Minibinder variants against a bacterial MmcQ-like protein

Target, the MmcQ-like protein: MNIDQLRSICLTLPAVNEGVKWDNDLVFSVGDKMFCVASLEPPFKCSFKVPDEEFEELSTRQGFQPAPYMARAKWVLVTQPSVLHKSDWEAYIKQSYGLVKAKLTRKLRGELGID

Starting binder: SHSKETRKLVKKIVIEVISKEVDPSEFEDPDFYKELVEILAQMALNRKRFRKITAKDLKDKAVREEIKKVVAEKLESLLKVFLDDDEIARKRKQ

Predicted starting complex, target first:
Amino acid sequence: MNIDQLRSICLTLPAVNEGVKWDNDLVFSVGDKMFCVASLEPPFKCSFKVPDEEFEELSTRQGFQPAPYMARAKWVLVTQPSVLHKSDWEAYIKQSYGLVKAKLTRKLRGELGID
Amino acid sequence: SHSKETRKLVKKIVIEVISKEVDPSEFEDPDFYKELVEILAQMALNRKRFRKITAKDLKDKAVREEIKKVVAEKLESLLKVFLDDDEIARKRKQ
């Protein structure tokens, strides 16, 4: 997994925008809410939102940890990307996208065409 | 690597920025507010340009304004992470 592979997953999702924030983080957002953050500074690390009921197990799994600053929102950080296959990356990122999209207003989802 | 005084002064800046953007009375969970202040102060101090900053540097208005700008940007992002859009609308100052 690298930045280019991550971009090709994230940018296939509807109404996704990409930006660099906080000097060194590549951020993928749906509407005004981010759902995936990767460090542009090597080594590759990537954080995303998980379901509340899965957070404890995932955040303690080998190659994972609670995302710095965002653990309260149930975000995890993958520090060893090789623990996940490509299909795992796709599933987790799509899951995070869906969780975050649900926190947008109905009006904004309608405007973005992502009901 | 930052002194207690430096961290305390940065937290004061963070509180000022939050109070300007959000009505403090809308924070019903004091633990959430306290955590938000702590997170924003840590994020500001972990920026490369501020890693060696001292309490003496914070006497400079230009330095304080730079930190306020960074804090305001991060506050906006974190509110969007922690809260639904409807919750944010209720907490914003007019």

All structures and binding outcomes described here were computed, and none was measured.

1. The starting binder served as the first reference. F82D replaced a phenylalanine on its helix 4 that lay against target R72 and A73. The mutant scored far below the reference, and its position on the target could not be modelled reliably. Putting a short, charged side chain into a packed site probably cost both contact and favorable hydration.

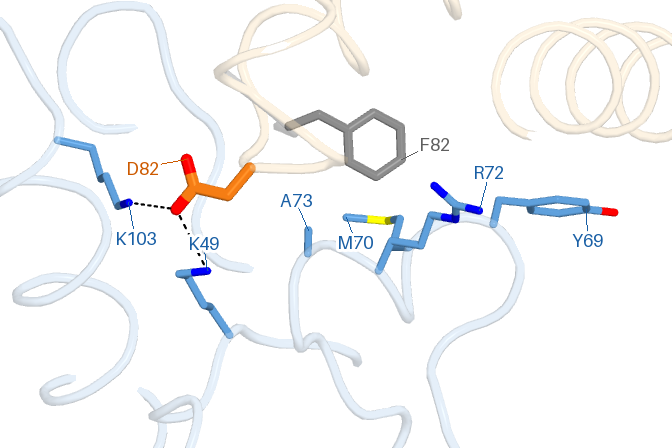
F82D, with the old side chain in gray, the new one in orange, and target residues including Y69, M70, R72 and A73 in blue. Each close-up shows one of several predicted models, with close polar atoms joined by dashes; only those that persist from model to model count as bonds in the text.

2. F82L exchanged the same ring, beside target R72 and A73, for leucine. This time the result was about level with the reference. Leucine touched only A73, while binder R47 gained contacts with target D23 and D25. Hydrophobic bulk seemed to matter more at position 82 than aromaticity, and F82 stayed.

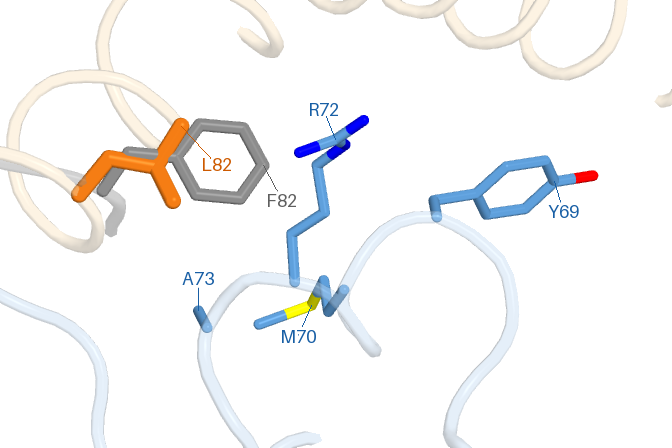
F82L beside target Y69, M70, R72 and A73.

3. E35K and R47I together replaced two binder residues that formed salt bridges, E35 on helix 2 with target R72 and loop residue R47 with target D23. The pair scored about the same as the reference and was not kept. K35 had no stable partner, whereas I47 rested against target W22 and D23, and binder R49 added packing with D23. Either the bridges contributed little or the new packing offset their loss.

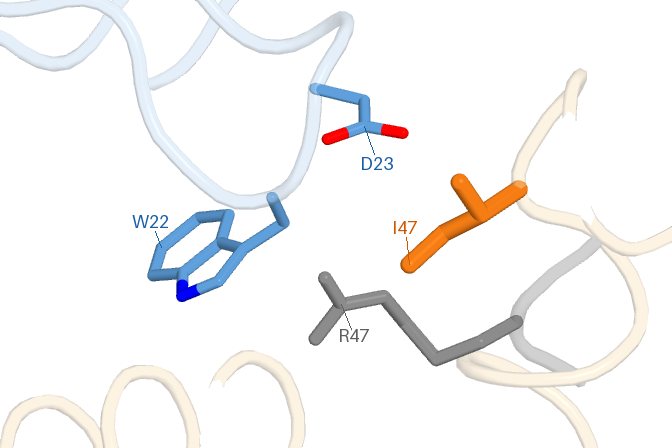
R47I with target W22 and D23.

4. D84W put tryptophan in place of a binder loop aspartate that only grazed target K33 and K103. It made no real difference, so the reference stood. W84 leaned on K103, but binder L83 lost its backbone hydrogen bond to K33, and the two effects may have cancelled.

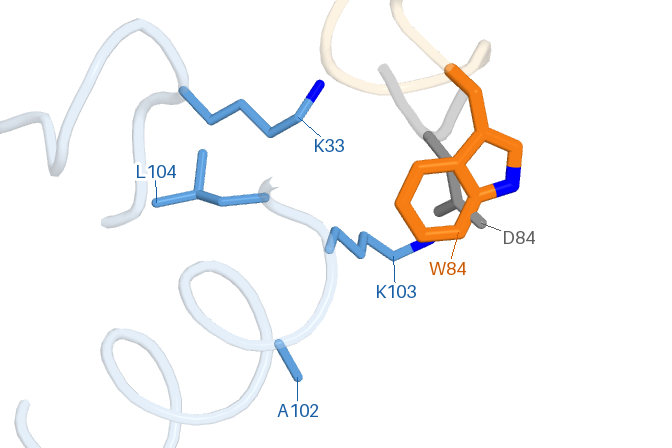
D84W among target K33, A102, K103 and L104.

5. I15K changed a residue on binder helix 1 that had no lasting contact with the target. The mutant scored on a par with the reference and was set aside. Lysine found no partner either, as expected so far from the interface, and the contacts gained elsewhere brought no evident benefit.

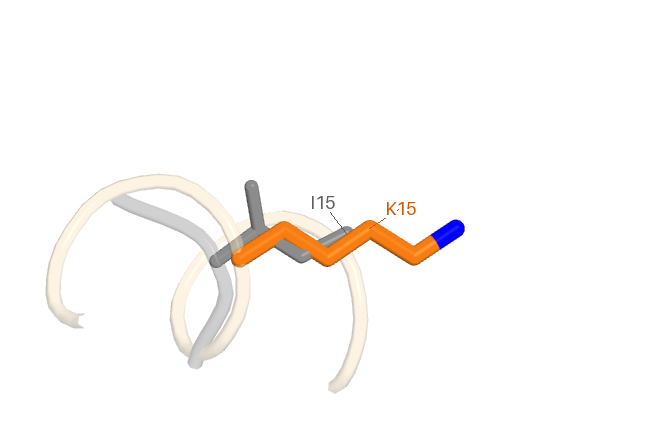
I15K, with no target residue near enough to be drawn.

6. S77T added a methyl group to a serine on binder helix 4 that touched target W22. This swap scored far above the reference and was carried forward. T77 reached target M34 as well as W22, binder M43 also met W22, and binder D85 gained a hydrogen bond to the backbone of target T105. The methyl probably filled a small hydrophobic gap while leaving the hydroxyl available.

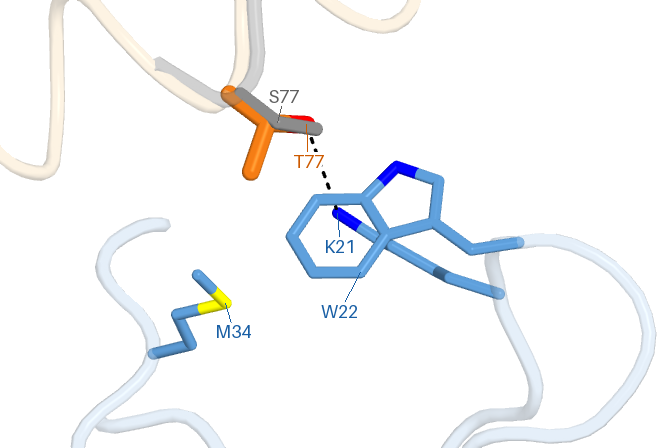
S77T next to target K21, W22 and M34.

7. In the new reference, M43G removed a helix 2 side chain that lay against target W22 and Y69. The mutant fell far below the reference. Glycine made no persistent contact, and the losses extended to the hydrogen bond between binder N46 and target Y69. Methionine likely supplied important packing against both rings, and glycine may also have loosened the helix.

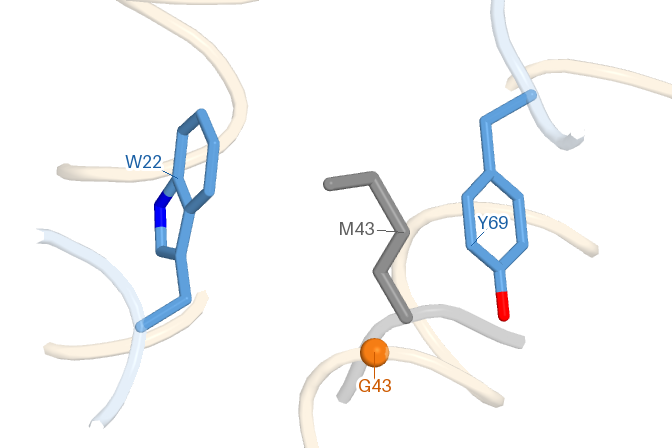
M43G with target W22 and Y69.

8. T77W and D84F introduced aromatic rings where binder T77 had touched target W22 and M34 and binder D84 had touched target K103. Together they scored far below the reference, with no dependable model of the complex. Crowding at position 77 seemed the likelier cause, since position 84 had accepted tryptophan earlier, but neither swap was tested alone.

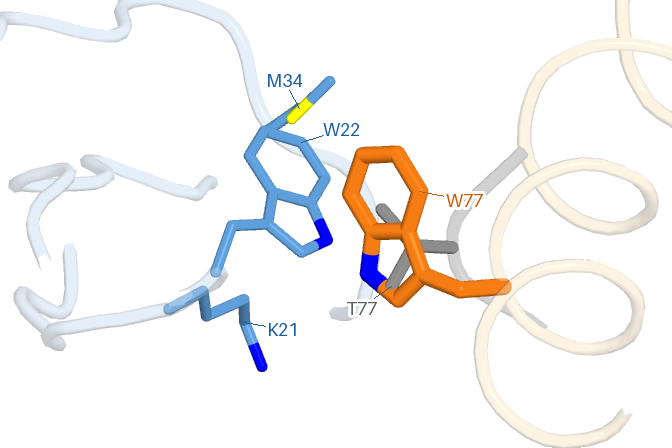
T77W beside target K21, W22 and M34.

9. K48H altered a binder loop lysine that made a backbone hydrogen bond with target D23. The outcome roughly matched the reference, which kept its lysine. Histidine hardly reached D23, suggesting that this contact was dispensable.

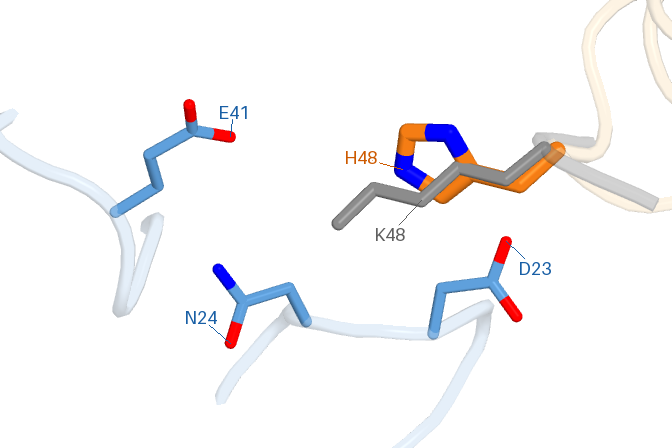
K48H near target D23, N24 and E41.

10. D85P replaced an aspartate on binder helix 5. Although close to the like charge of target D32, it had formed a salt bridge with target K33, shared a backbone hydrogen bond with K103, touched L104 and T105, and hydrogen bonded to the T105 backbone. Proline scored far below the reference. It retained only the packing with T105, and binder D84 came away from K103. Having neither a carboxylate nor a backbone NH, proline presumably could not sustain this polar network.

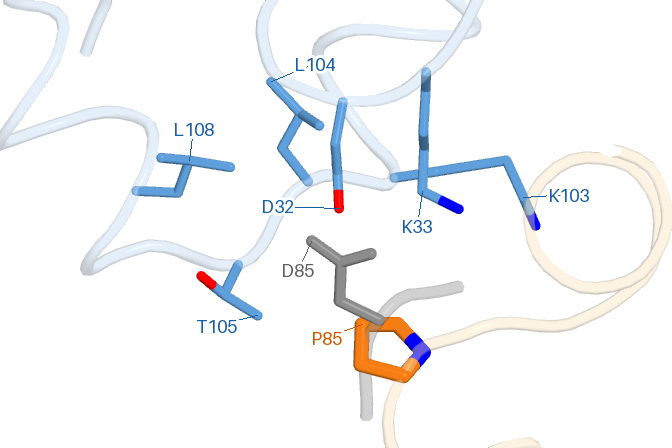
D85P among target D32, K33, K103, L104, T105 and L108.

11. D29R reversed the charge of a binder loop residue that was salt bridged to target R72. The mutant came in below the reference. The new arginine sat near R72, so an attraction had probably become a repulsion.

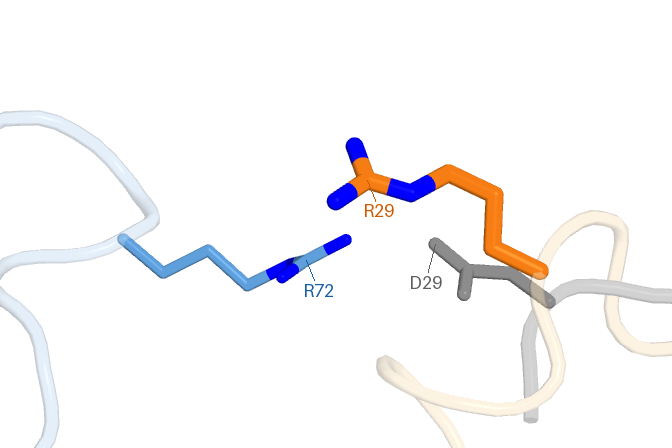
D29R and target R72.

12. N46D and L78M were made together. On binder helix 2, N46 had hydrogen bonded to target Y69, while L78 on helix 4 had no regular target contact. The pair scored above the reference and replaced it. D46 preserved the hydrogen bond, and M78 now reached Y69 too. A carboxylate may have been a better acceptor for the tyrosine hydroxyl, and the longer methionine may have improved packing, but their contributions could not be separated.

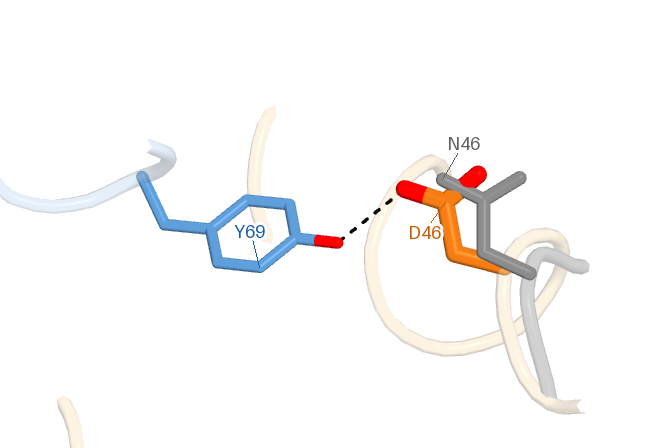
N46D and target Y69.

13. L83Q placed glutamine at a binder loop position that made a backbone hydrogen bond with target K33. It landed far below the reference. Q83 still hydrogen bonded to K33, but binder K80 lost its salt bridge to target D32, and binder E35 lost its packing with target R72. Leucine may have helped hold the loop in shape, although the contacts did not fully explain so large a drop.

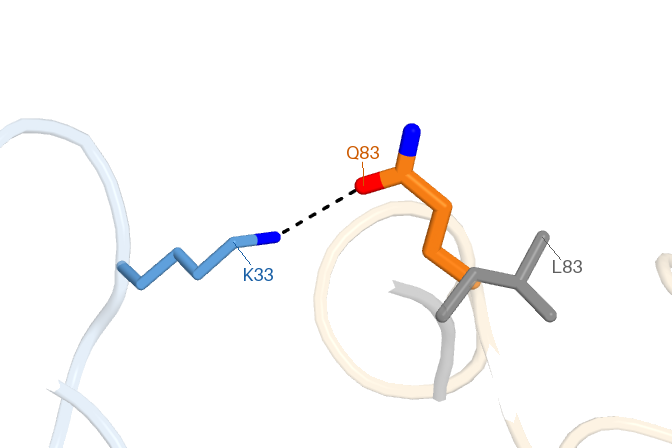
L83Q beside target K33.

14. K74D reversed the charge of a lysine on binder helix 4 that rested against target W22. Scoring above the reference, this mutant took its place. D74 hydrogen bonded to W22, presumably through the indole NH, which apparently outweighed the loss of binder R47's packing and salt bridge with target D23.

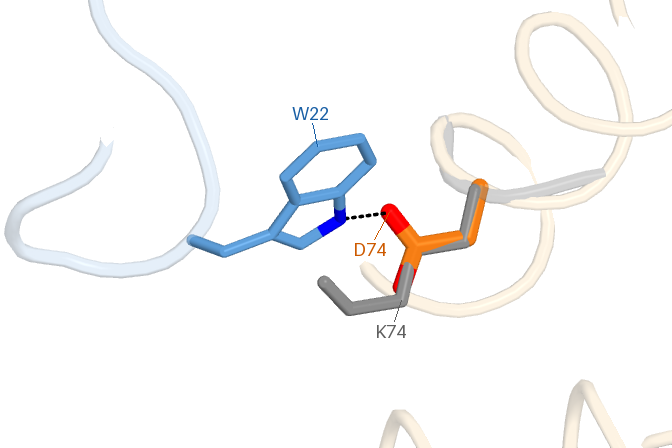
K74D next to target W22.

15. E35D shortened the binder acid that lay against target R72 and paired with its charge, while D46E lengthened the one hydrogen bonded to target Y69. The combination scored about even with the reference and was not adopted. D35 kept the salt bridge without the packing, and E46 kept the hydrogen bond, so both sites appeared to tolerate a change in reach.

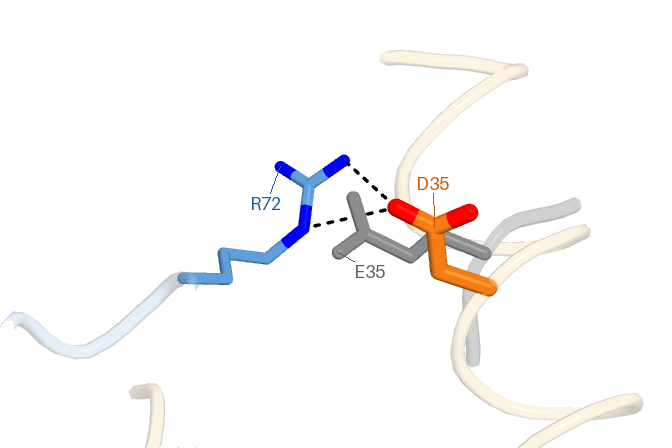
E35D with target R72.

16. V81K swapped in lysine for a valine on binder helix 4 that nestled against target M34 and M70. The result was far below the reference. Lysine touched both methionines, but binder T77 lost a hydrogen bond to target K21. The likely problem was a charge held in a hydrophobic site, which can be costly even when the contacts persist.

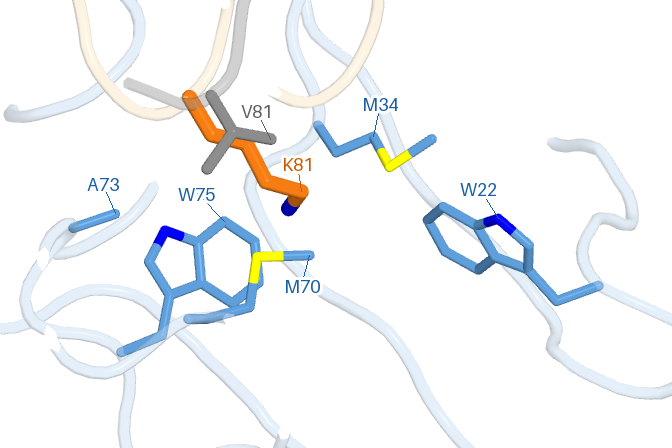
V81K among target W22, M34, M70, A73 and W75.

17. I39V trimmed a binder helix 2 residue touching target Y69, and D74N neutralized the aspartate hydrogen bonded to target W22. This mutant scored much like the reference, which was retained. Both contacts survived, binder R47 regained its contacts with target D23, and binder T77 lost its hydrogen bond to target K21. Accepting a hydrogen bond thus seemed more important at position 74 than carrying a negative charge.

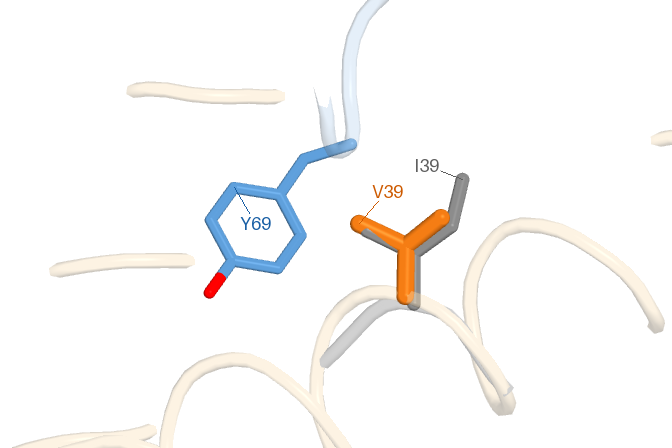
I39V beside target Y69.

The best design overall was mutant 14, which carried N46D, K74D, S77T and L78M. It scored far above the starting binder, and its interface was predicted with confidence.

Final binder: SHSKETRKLVKKIVIEVISKEVDPSEFEDPDFYKELVEILAQMALDRKRFRKITAKDLKDKAVREEIKKVVAEDLETMLKVFLDDDEIARKRKQ

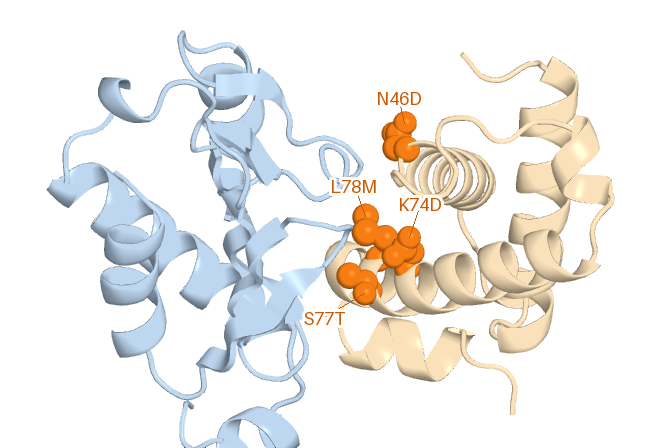
The whole final complex, with the target in pale blue, the binder in pale orange, and side chains that differ from the start as orange spheres.

Against this target, the predictions favored close packing of binder helices 2 and 4 over target W22, M34, Y69, M70 and A73. On the binder, that meant methionine at 43, a compact threonine at 77, a small hydrophobic residue such as valine at 81, and phenylalanine or leucine at 82. D46 and M78 were favored as a pair around target Y69.

Among the polar contacts, the predictions favored a hydrogen bond acceptor at binder position 74 for target W22, an acid at 29 for target R72, and aspartate at 85 for target K33 and the stretch from K103 to T105, with leucine retained nearby at binder position 83. Binder positions 15, 35, 39, 47, 48 and 84 each accepted a swap, alone or paired, without clear gain. The changes to avoid for predicted binding were charges at 81 or 82, glycine at 43, arginine at 29, glutamine at 83, proline at 85 and, probably, a bulky ring at 77.